# Tuning an antibody against a bacterial carrier domain

The target, a bacterial carrier domain-containing protein: MLEQIIKNYLVNTKGKDPALFEDPTLQVSALGLDSLDMVEMLFEIEDRCGFQLPDPTRYPQMSFRDMLADIEAAIREHNNGELPELSLEENK

The starting antibody Fv: VH: EVQLVESGGGLIQPGGSLRLSCAASGFTISDNRMSWVRQAPGKGLEWVSVIVYADIALYADSVKGRFTISRDNSKNTLYLQMNSLRAEDTAVYYCARNVLPSRKLVWGQGTTVTVSS VL: DIQLTQSPSFLSASVGDRVTITCRASQGNSRFLAWYQQKPGKAPKLLIYAADNLESGVPSRFSGSGSGTEFTLTISSLQPEDFATYYCLHVSYLLTFGLGTKVEIK

In silico complex, binder last:
């Protein structure tokens, strides 16, 4: 559940309004995240998938949907085109 | 087997420069969260710098503007360029790998930098 | 930035004693808290990672516990080779170290 992991981080940790995600054209830049916020967001995913994801510095120039697709593509590339089941809870 | 070997330390006068190297084997540096950590004689451990992605590097306030972390993926080697060295930079310097998903650190034996008149 | 307060700074104990060292984080849910042992002239050695996971090859007398802002390292029966300095470490995109606890022979 990649999308849900990211939304949970943005809402619960960064205090973003859940209503933002009702807009299908939402831009990452509209989320008000600095580069450290982006790093922390990716760390939530990396802890679940077990490998480092691509540099997030280009994501402010993308839509939220395109960012999700880019992260998903990176996960699939690492797993031979497969998208593994990601838990909402961290692996130990 | 995973190994990290630090090198490039030595004796230098204040204001001088040194470049530390950390040769990695058993994993790919570019795919990993990498840090430099130091320990001054008789003191505790202190974080110095981290490189987490190709373009994101962070520094402790005490070294910001003087030290630069970088890596050369073709040599699987992490670097720390240290400029404008001060006596308080005297320490053993370790490079460290933050292993996923556990976030445990693996580091080498260290290289010693002594900054003295 | 997270800060770690490690206590005690210094501890005197006998072989066979149960030893407990505490690490308090200034903020956050900091389950990525690790414990390291260091002897003079040696690099630090990992004991416990992610609060309560024993590193391979570390004796079972070492254990970690805690969550949130309070963490402990316990040595159930102190051995002669356990006299060392112990550090807690929080692992994020940057690393934060406690100041250490020196464990000496009483």
């Amino acid at each position: 559940m990649l999308e849900q992991i990211i939304k949970n981080y943005l809402v619960n940790t960064k205090g973003k309004d859940p209503a933002l995600f009702e807009d299908p054209t939402l831009q990452v830049s509209a989320l008000g995240l600095d580069s450290l916020d982006m790093v922390e967001m990716l760390f939530e995913i990396e802890d679940r998938c077990g490998f480092q994801l691509p540099d997030p510095t280009r994501y402010p120039q993308m839509s939220f949907r395109d960012m999700l697709a880019d992260i998903e593509a990176a996960i699939r590339e690492h797993n031979n085109g497969e998208l593994p089941e990601l838990s909402l809870e961290e692996n130990k | 087997e995973v190994q990290l070997v630090e090198s490039g330390g030595g004796l230098i006068q204040p204001g001088g420069s040194l470049r530390l190297s950390c040769a990695a084997s058993g994993f790919t540096i570019s795919d990993n969260r990498m840090s430099w950590v130091r320990q001054a004689p008789g003191k505790g451990l202190e974080w110095v710098s981290v490189i987490v992605y190709a373009d994101i590097a962070l520094y402790a306030d005490s070294v910001k503007g003087r030290f630069t972390i970088s890596r050369d993926n073709s040599k699987n080697t992490l670097y720390l360029q240290m400029n404008s060295l001060r006596a308080e930079d005297t320490a053993v310097y370790y490079c460290a790998r933050n292993v996923l998903p556990s976030r445990k650190l693996v580091w080498g034996q260290g290289t010693t930098v002594t900054v003295s008149s | 930035d997270i800060q770690l307060t490690q206590s005690p700074s210094f501890l005197s104990a006998s072989v066979g004693d149960r030893v407990t060292i505490t690490c308090r984080a200034s903020q956050g849910n900091s389950r990525f808290l690790a414990w390291y042992q260091q002897k003079p002239g040696k690099a630090p050695k990992l004991l416990i990672y992610a609060a309560d996971n024993l590193e391979s090859g570390v004796p079972s007398r070492f254990s970690g516990s805690g969550s949130g802002t309070e963490f402990t390292l316990t040595i159930s029966s102190l051995q002669p080779e356990d006299f060392a300095t112990y550090y807690c470490l929080h692992v994020s995109y940057l690393l934060t170290f406690g100041l250490g606890t020196k464990v000496e022979i009483k």

Numbering runs sequentially along each chain, without an antibody scheme. Antibody residues are labelled heavy or light, and all others belong to the target. Every structure and binding outcome here is computed, not measured.

The site combines a helix and the loop after it. The helix presents hydrophobic L36, V39, L42 and F43 among acidic E40, E46 and D47, and the loop runs from G50 to T57. The heavy CDRs cover both parts, while light CDR3 lies against the helix. Each design is made from the best so far, called the parent sequence, and compared with it.

## 1. Heavy R103Y

Heavy R103Y is predicted to bind worse. The CDR3 arginine forms a salt bridge with target D47, which a neutral tyrosine cannot do. That may be the cost, though the new design has no reliable pose to inspect.

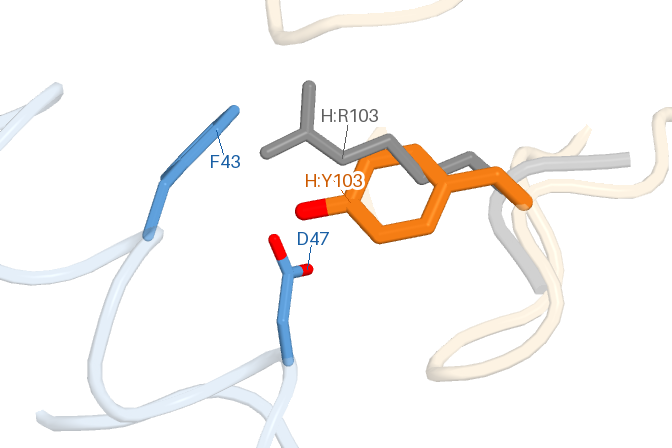
Heavy R103Y laid onto the parent's pose near target F43 and D47, with the old side chain gray, the new one orange and target residues blue. These views use one predicted model apiece and draw its polar contacts as dashes; the description keeps to bonds found in a majority of the models.

## 2. Heavy Y53W

With heavy Y53W, predicted binding is far worse. This CDR2 tyrosine spans helix and loop, touching V39, L42, F43 and Q52 through P56 while hydrogen-bonding to E46. The tryptophan's placement is uncertain, but a larger ring without a hydroxyl plausibly suits neither the space nor E46.

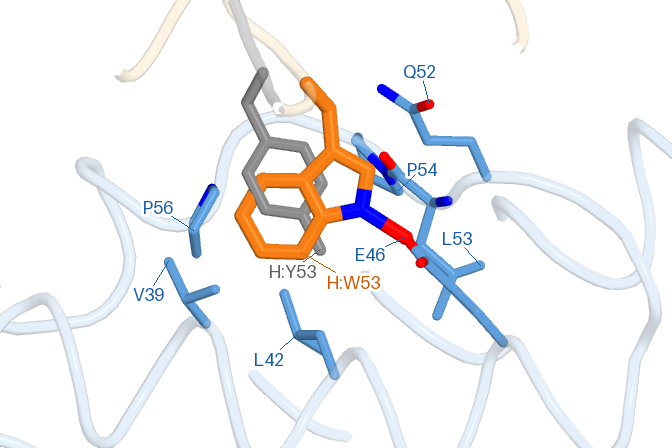
Heavy Y53W among target V39, L42, E46, Q52, L53, P54 and P56.

## 3. Light N53D + light Y93S

Light N53D + light Y93S is predicted to bind far worse. Light N53, in CDR2, has no steady target contact, whereas light Y93, in CDR3, covers L36, V39, E40 and F43. Serine may leave that patch bare, and aspartate adds negative charge against an acidic target. No dependable structure emerges, and the two effects cannot be separated.

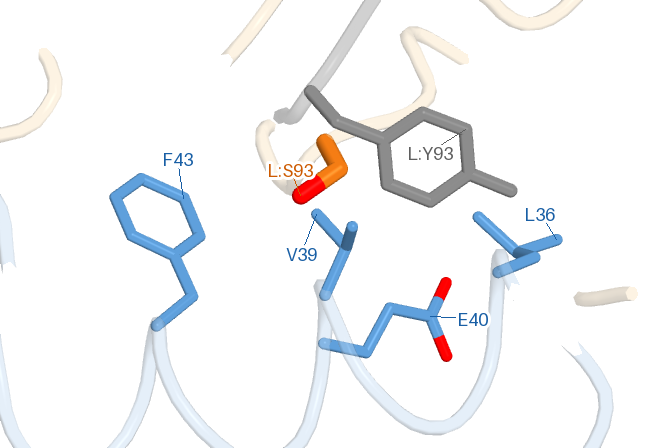
Light Y93S beside target L36, V39, E40 and F43.

## 4. Heavy I56V + light R31Q

Predicted binding falls sharply with heavy I56V + light R31Q. Heavy I56, in CDR2, rests on V39, P56 and T57. Light R31, in CDR1, forms a salt bridge with E90 and a hydrogen bond to the N91 backbone. Valine is shorter and glutamine uncharged, so either could matter, but the new contacts are unresolved.

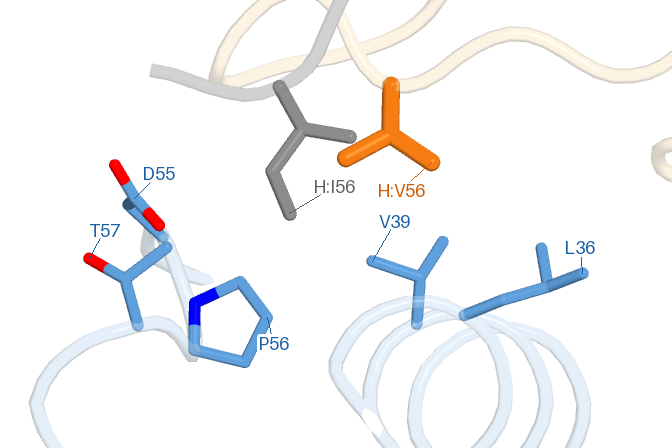
Heavy I56V near target L36, V39, D55, P56 and T57.

## 5. Heavy R103H + light Y93R

Heavy R103H + light Y93R is predicted to bind about as well as the parent sequence, and is not kept. The histidine only grazes D47, giving up a salt bridge. The new arginine loses L36 and V39, but stays on F43 and forms a salt bridge with E40. Gains and losses may cancel.

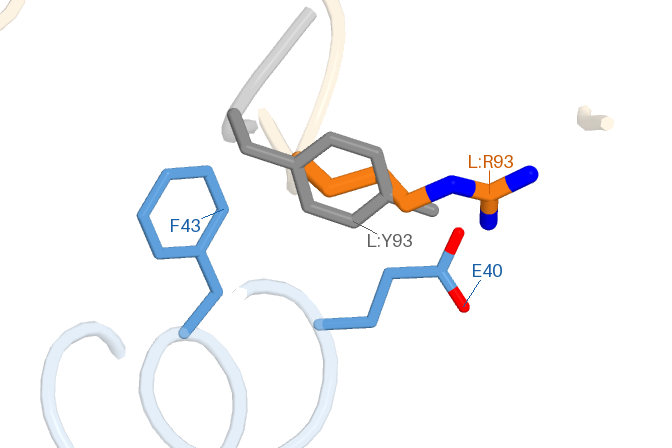
Light Y93R by target E40 and F43, with the old binder laid onto the new pose.

## 6. Heavy V52Q

The heavy V52Q design is predicted to bind far worse. The CDR2 valine makes a hydrophobic contact with V39. Glutamine cannot be placed with confidence, but a longer, polar side chain is probably a poor match for this greasy spot.

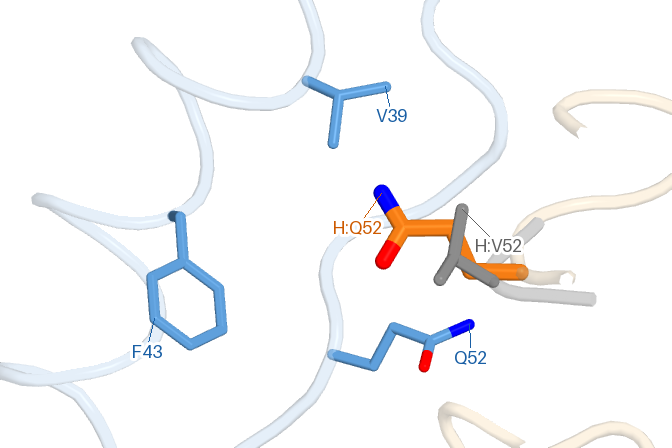
Heavy V52Q near target V39, F43 and Q52.

## 7. Heavy N32R

Heavy N32R makes predicted binding worse. The CDR1 asparagine only brushes Q52, and the arginine's position is unclear, so the contacts do not explain the loss.

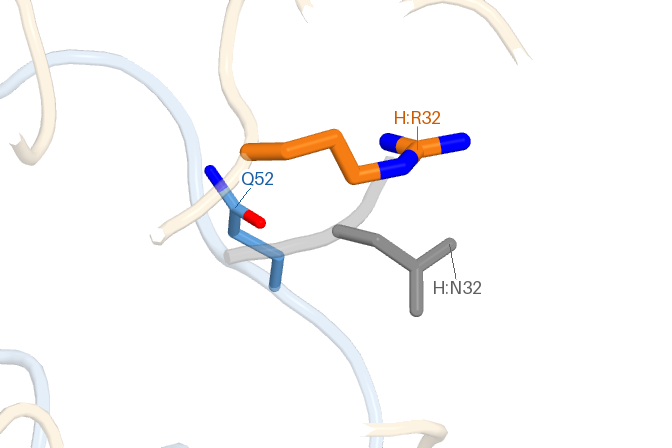
Heavy N32R next to target Q52.

## 8. Heavy S30H + light Y93S

Together, heavy S30H + light Y93S give far worse predicted binding. Heavy S30, in CDR1, makes a backbone hydrogen bond with Q52, and no trustworthy pose shows whether histidine keeps it. Light Y93S again takes a ring off the helix. Its presence in design 3 makes it a suspect, although neither design isolates it.

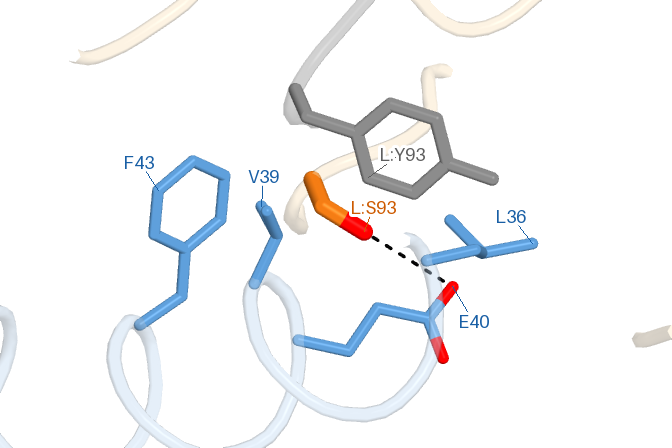
Light Y93S facing target L36, V39, E40 and F43.

## 9. Heavy P101R

Heavy P101R is predicted to bind worse. The CDR3 proline sits against D47, so arginine might seem a natural partner, yet it yields no convincing pose. Proline's rigidity may matter more here than an added charge. The parent sequence is still the starting antibody.

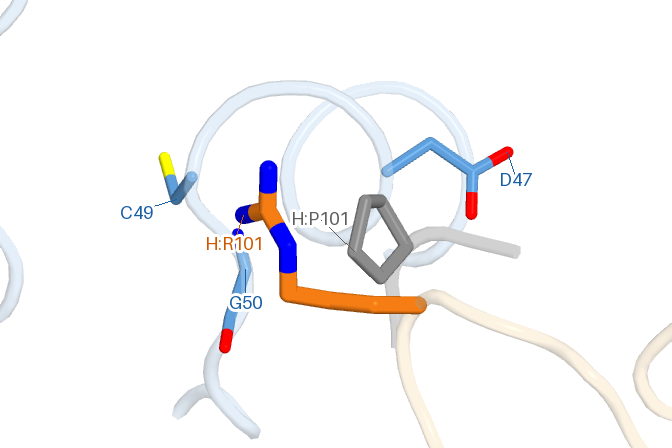
Heavy P101R near target D47, C49 and G50.

## 10. Heavy D55S

Heavy D55S is predicted to bind far better, and becomes the parent sequence. The CDR2 aspartate sits close to the target's own D55, putting like charges together. Serine instead hydrogen-bonds with target D55, including through the backbone, and neighbouring heavy A54 settles against the same residue. Replacing repulsion with a compatible polar contact is the likely explanation.

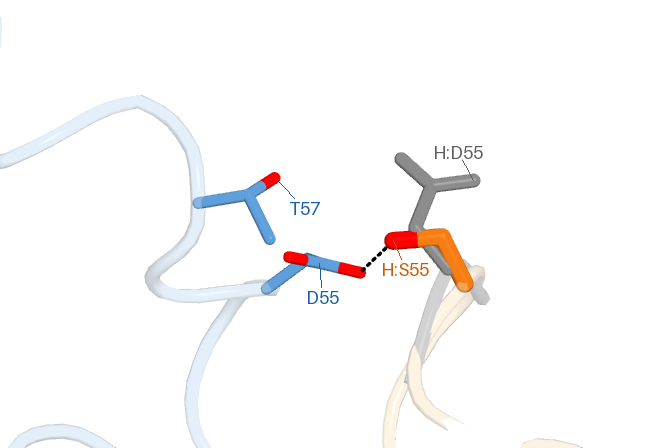
Heavy D55S beside target D55 and T57.

## 11. Heavy R33Y + light Y93P

Heavy R33Y + light Y93P leaves predicted binding about the same, so the parent sequence stays. In heavy CDR1, tyrosine gives up arginine's salt bridges to E46 and D47, but still touches F43 and hydrogen-bonds to E46. The proline retains V39, E40 and F43, while light L94 picks up L36. These substitutes may offset losses elsewhere, including heavy Y53's packing against F43 and E46.

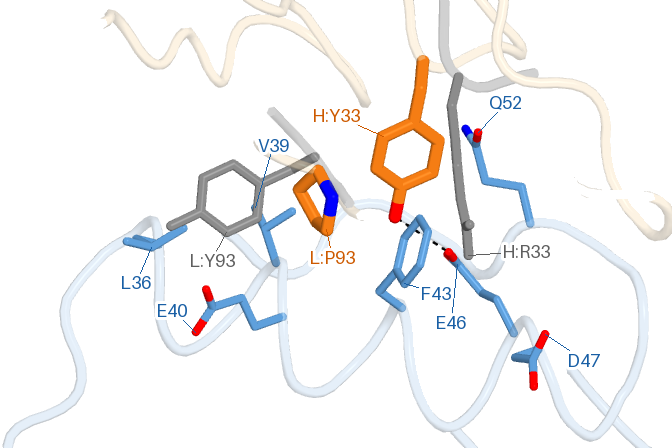
Heavy R33Y + light Y93P with target L36, V39, E40, F43, E46, D47 and Q52.

## 12. Heavy D31N + heavy R33G

The CDR1 pair heavy D31N + heavy R33G is predicted to bind far worse. Heavy position 31 only skims Q52, before and after. Glycine at heavy 33 loses F43 and the salt bridges, and heavy CDR2 also sheds contacts with target F43 and D55. The glycine is the likelier cause because, unlike tyrosine, it offers no side chain in exchange.

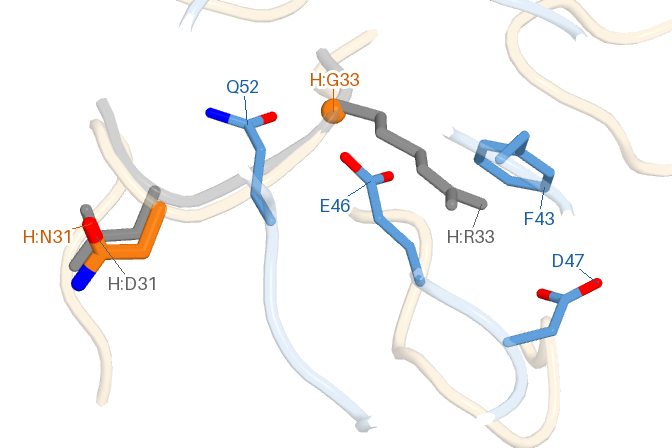
Heavy D31N + heavy R33G near target F43, E46, D47 and Q52.

## 13. Heavy L58F + light Y93P

Predicted binding is better with heavy L58F + light Y93P, and both swaps join the parent sequence. In heavy CDR2, leucine touches only L36, while phenylalanine also reaches S35 and V39. The proline keeps the tyrosine's partners, L36, V39, E40 and F43. Heavy V52 gains F43 and light L94 gains L36, though heavy L100 loses Q52. Fuller hydrophobic coverage of the helix probably helps, but the credit belongs to the pair.

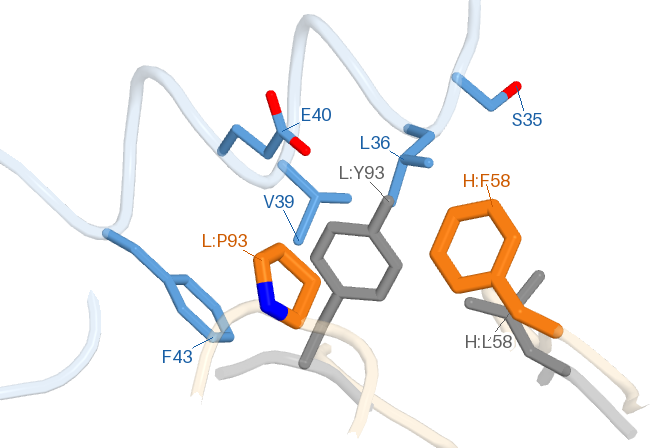
Heavy L58F + light Y93P against target S35, L36, V39, E40 and F43.

## 14. Light N29S + light V91R

Light N29S + light V91R makes little difference to predicted binding and is not carried forward. In CDR1, light position 29 trades a marginal contact with T13 for one with E90. In CDR3, the valine has no steady contact, while arginine forms a salt bridge with D47. Heavy R33 loses its own bridge to D47, however, which suggests an exchange of partners with no net gain.

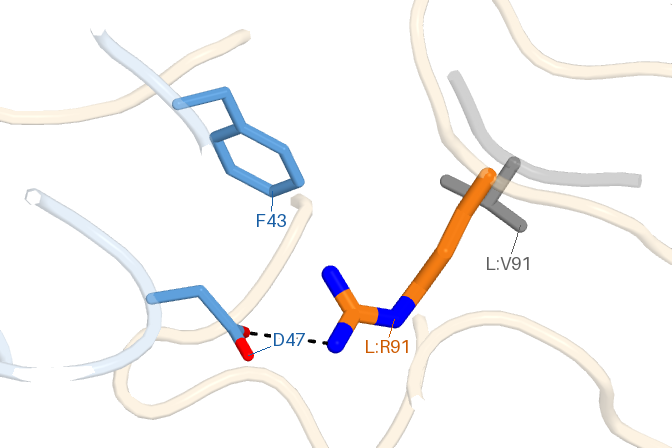
Light V91R near target F43 and D47.

## 15. Heavy I29F

Heavy I29F is predicted to bind about the same, leaving the parent sequence in place. Neither side chain at this CDR1 position steadily contacts the target. Elsewhere, heavy Y53 gains P54, heavy L100 loses G50, and heavy A54 loses a backbone hydrogen bond to target D55.

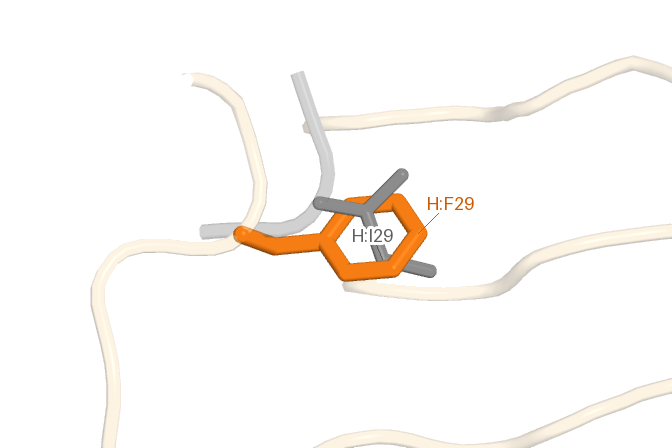
Heavy I29F, with no target residue close enough to draw.

## What this target wants

The best design overall is design 13: VH: EVQLVESGGGLIQPGGSLRLSCAASGFTISDNRMSWVRQAPGKGLEWVSVIVYASIAFYADSVKGRFTISRDNSKNTLYLQMNSLRAEDTAVYYCARNVLPSRKLVWGQGTTVTVSS VL: DIQLTQSPSFLSASVGDRVTITCRASQGNSRFLAWYQQKPGKAPKLLIYAADNLESGVPSRFSGSGSGTEFTLTISSLQPEDFATYYCLHVSPLLTFGLGTKVEIK

It carries heavy D55S + heavy L58F + light Y93P. Its interface is modelled with confidence, and it is predicted to bind far better than the starting antibody.

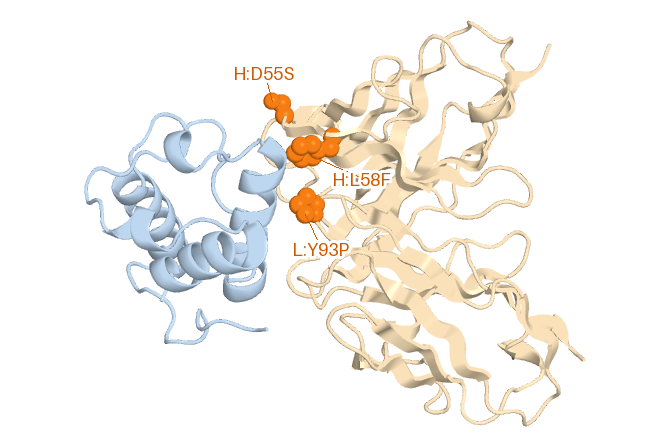
The whole final complex, with the target pale blue, the binder pale orange and the side chains that differ from the start as orange spheres.

The predictions favor hydrophobic cover over L36, V39 and F43. Heavy CDR2 supplies much of it, with a compact valine at heavy 52, a tyrosine at heavy 53 that also hydrogen-bonds to E46, and an isoleucine at heavy 56 linking helix and loop. Phenylalanine at heavy 58, paired with proline at light 93, extends that cover.

At the acidic edge, they favor a small, neutral, polar residue at heavy 55, the only swap shown to help on its own. Heavy R33 and heavy R103 supply charged partners for the E46 and D47 patch, with proline at heavy 101 alongside. Either arginine can be replaced at little predicted cost in designs that add other contacts.

The predictions argue against negative charge opposite target D55, glutamine at heavy 52, tryptophan at heavy 53 and tyrosine at heavy 103. Less directly, they disfavor glycine at heavy 33 and serine at light 93. Although the site is acidic, no design that introduces an arginine is predicted to bind better.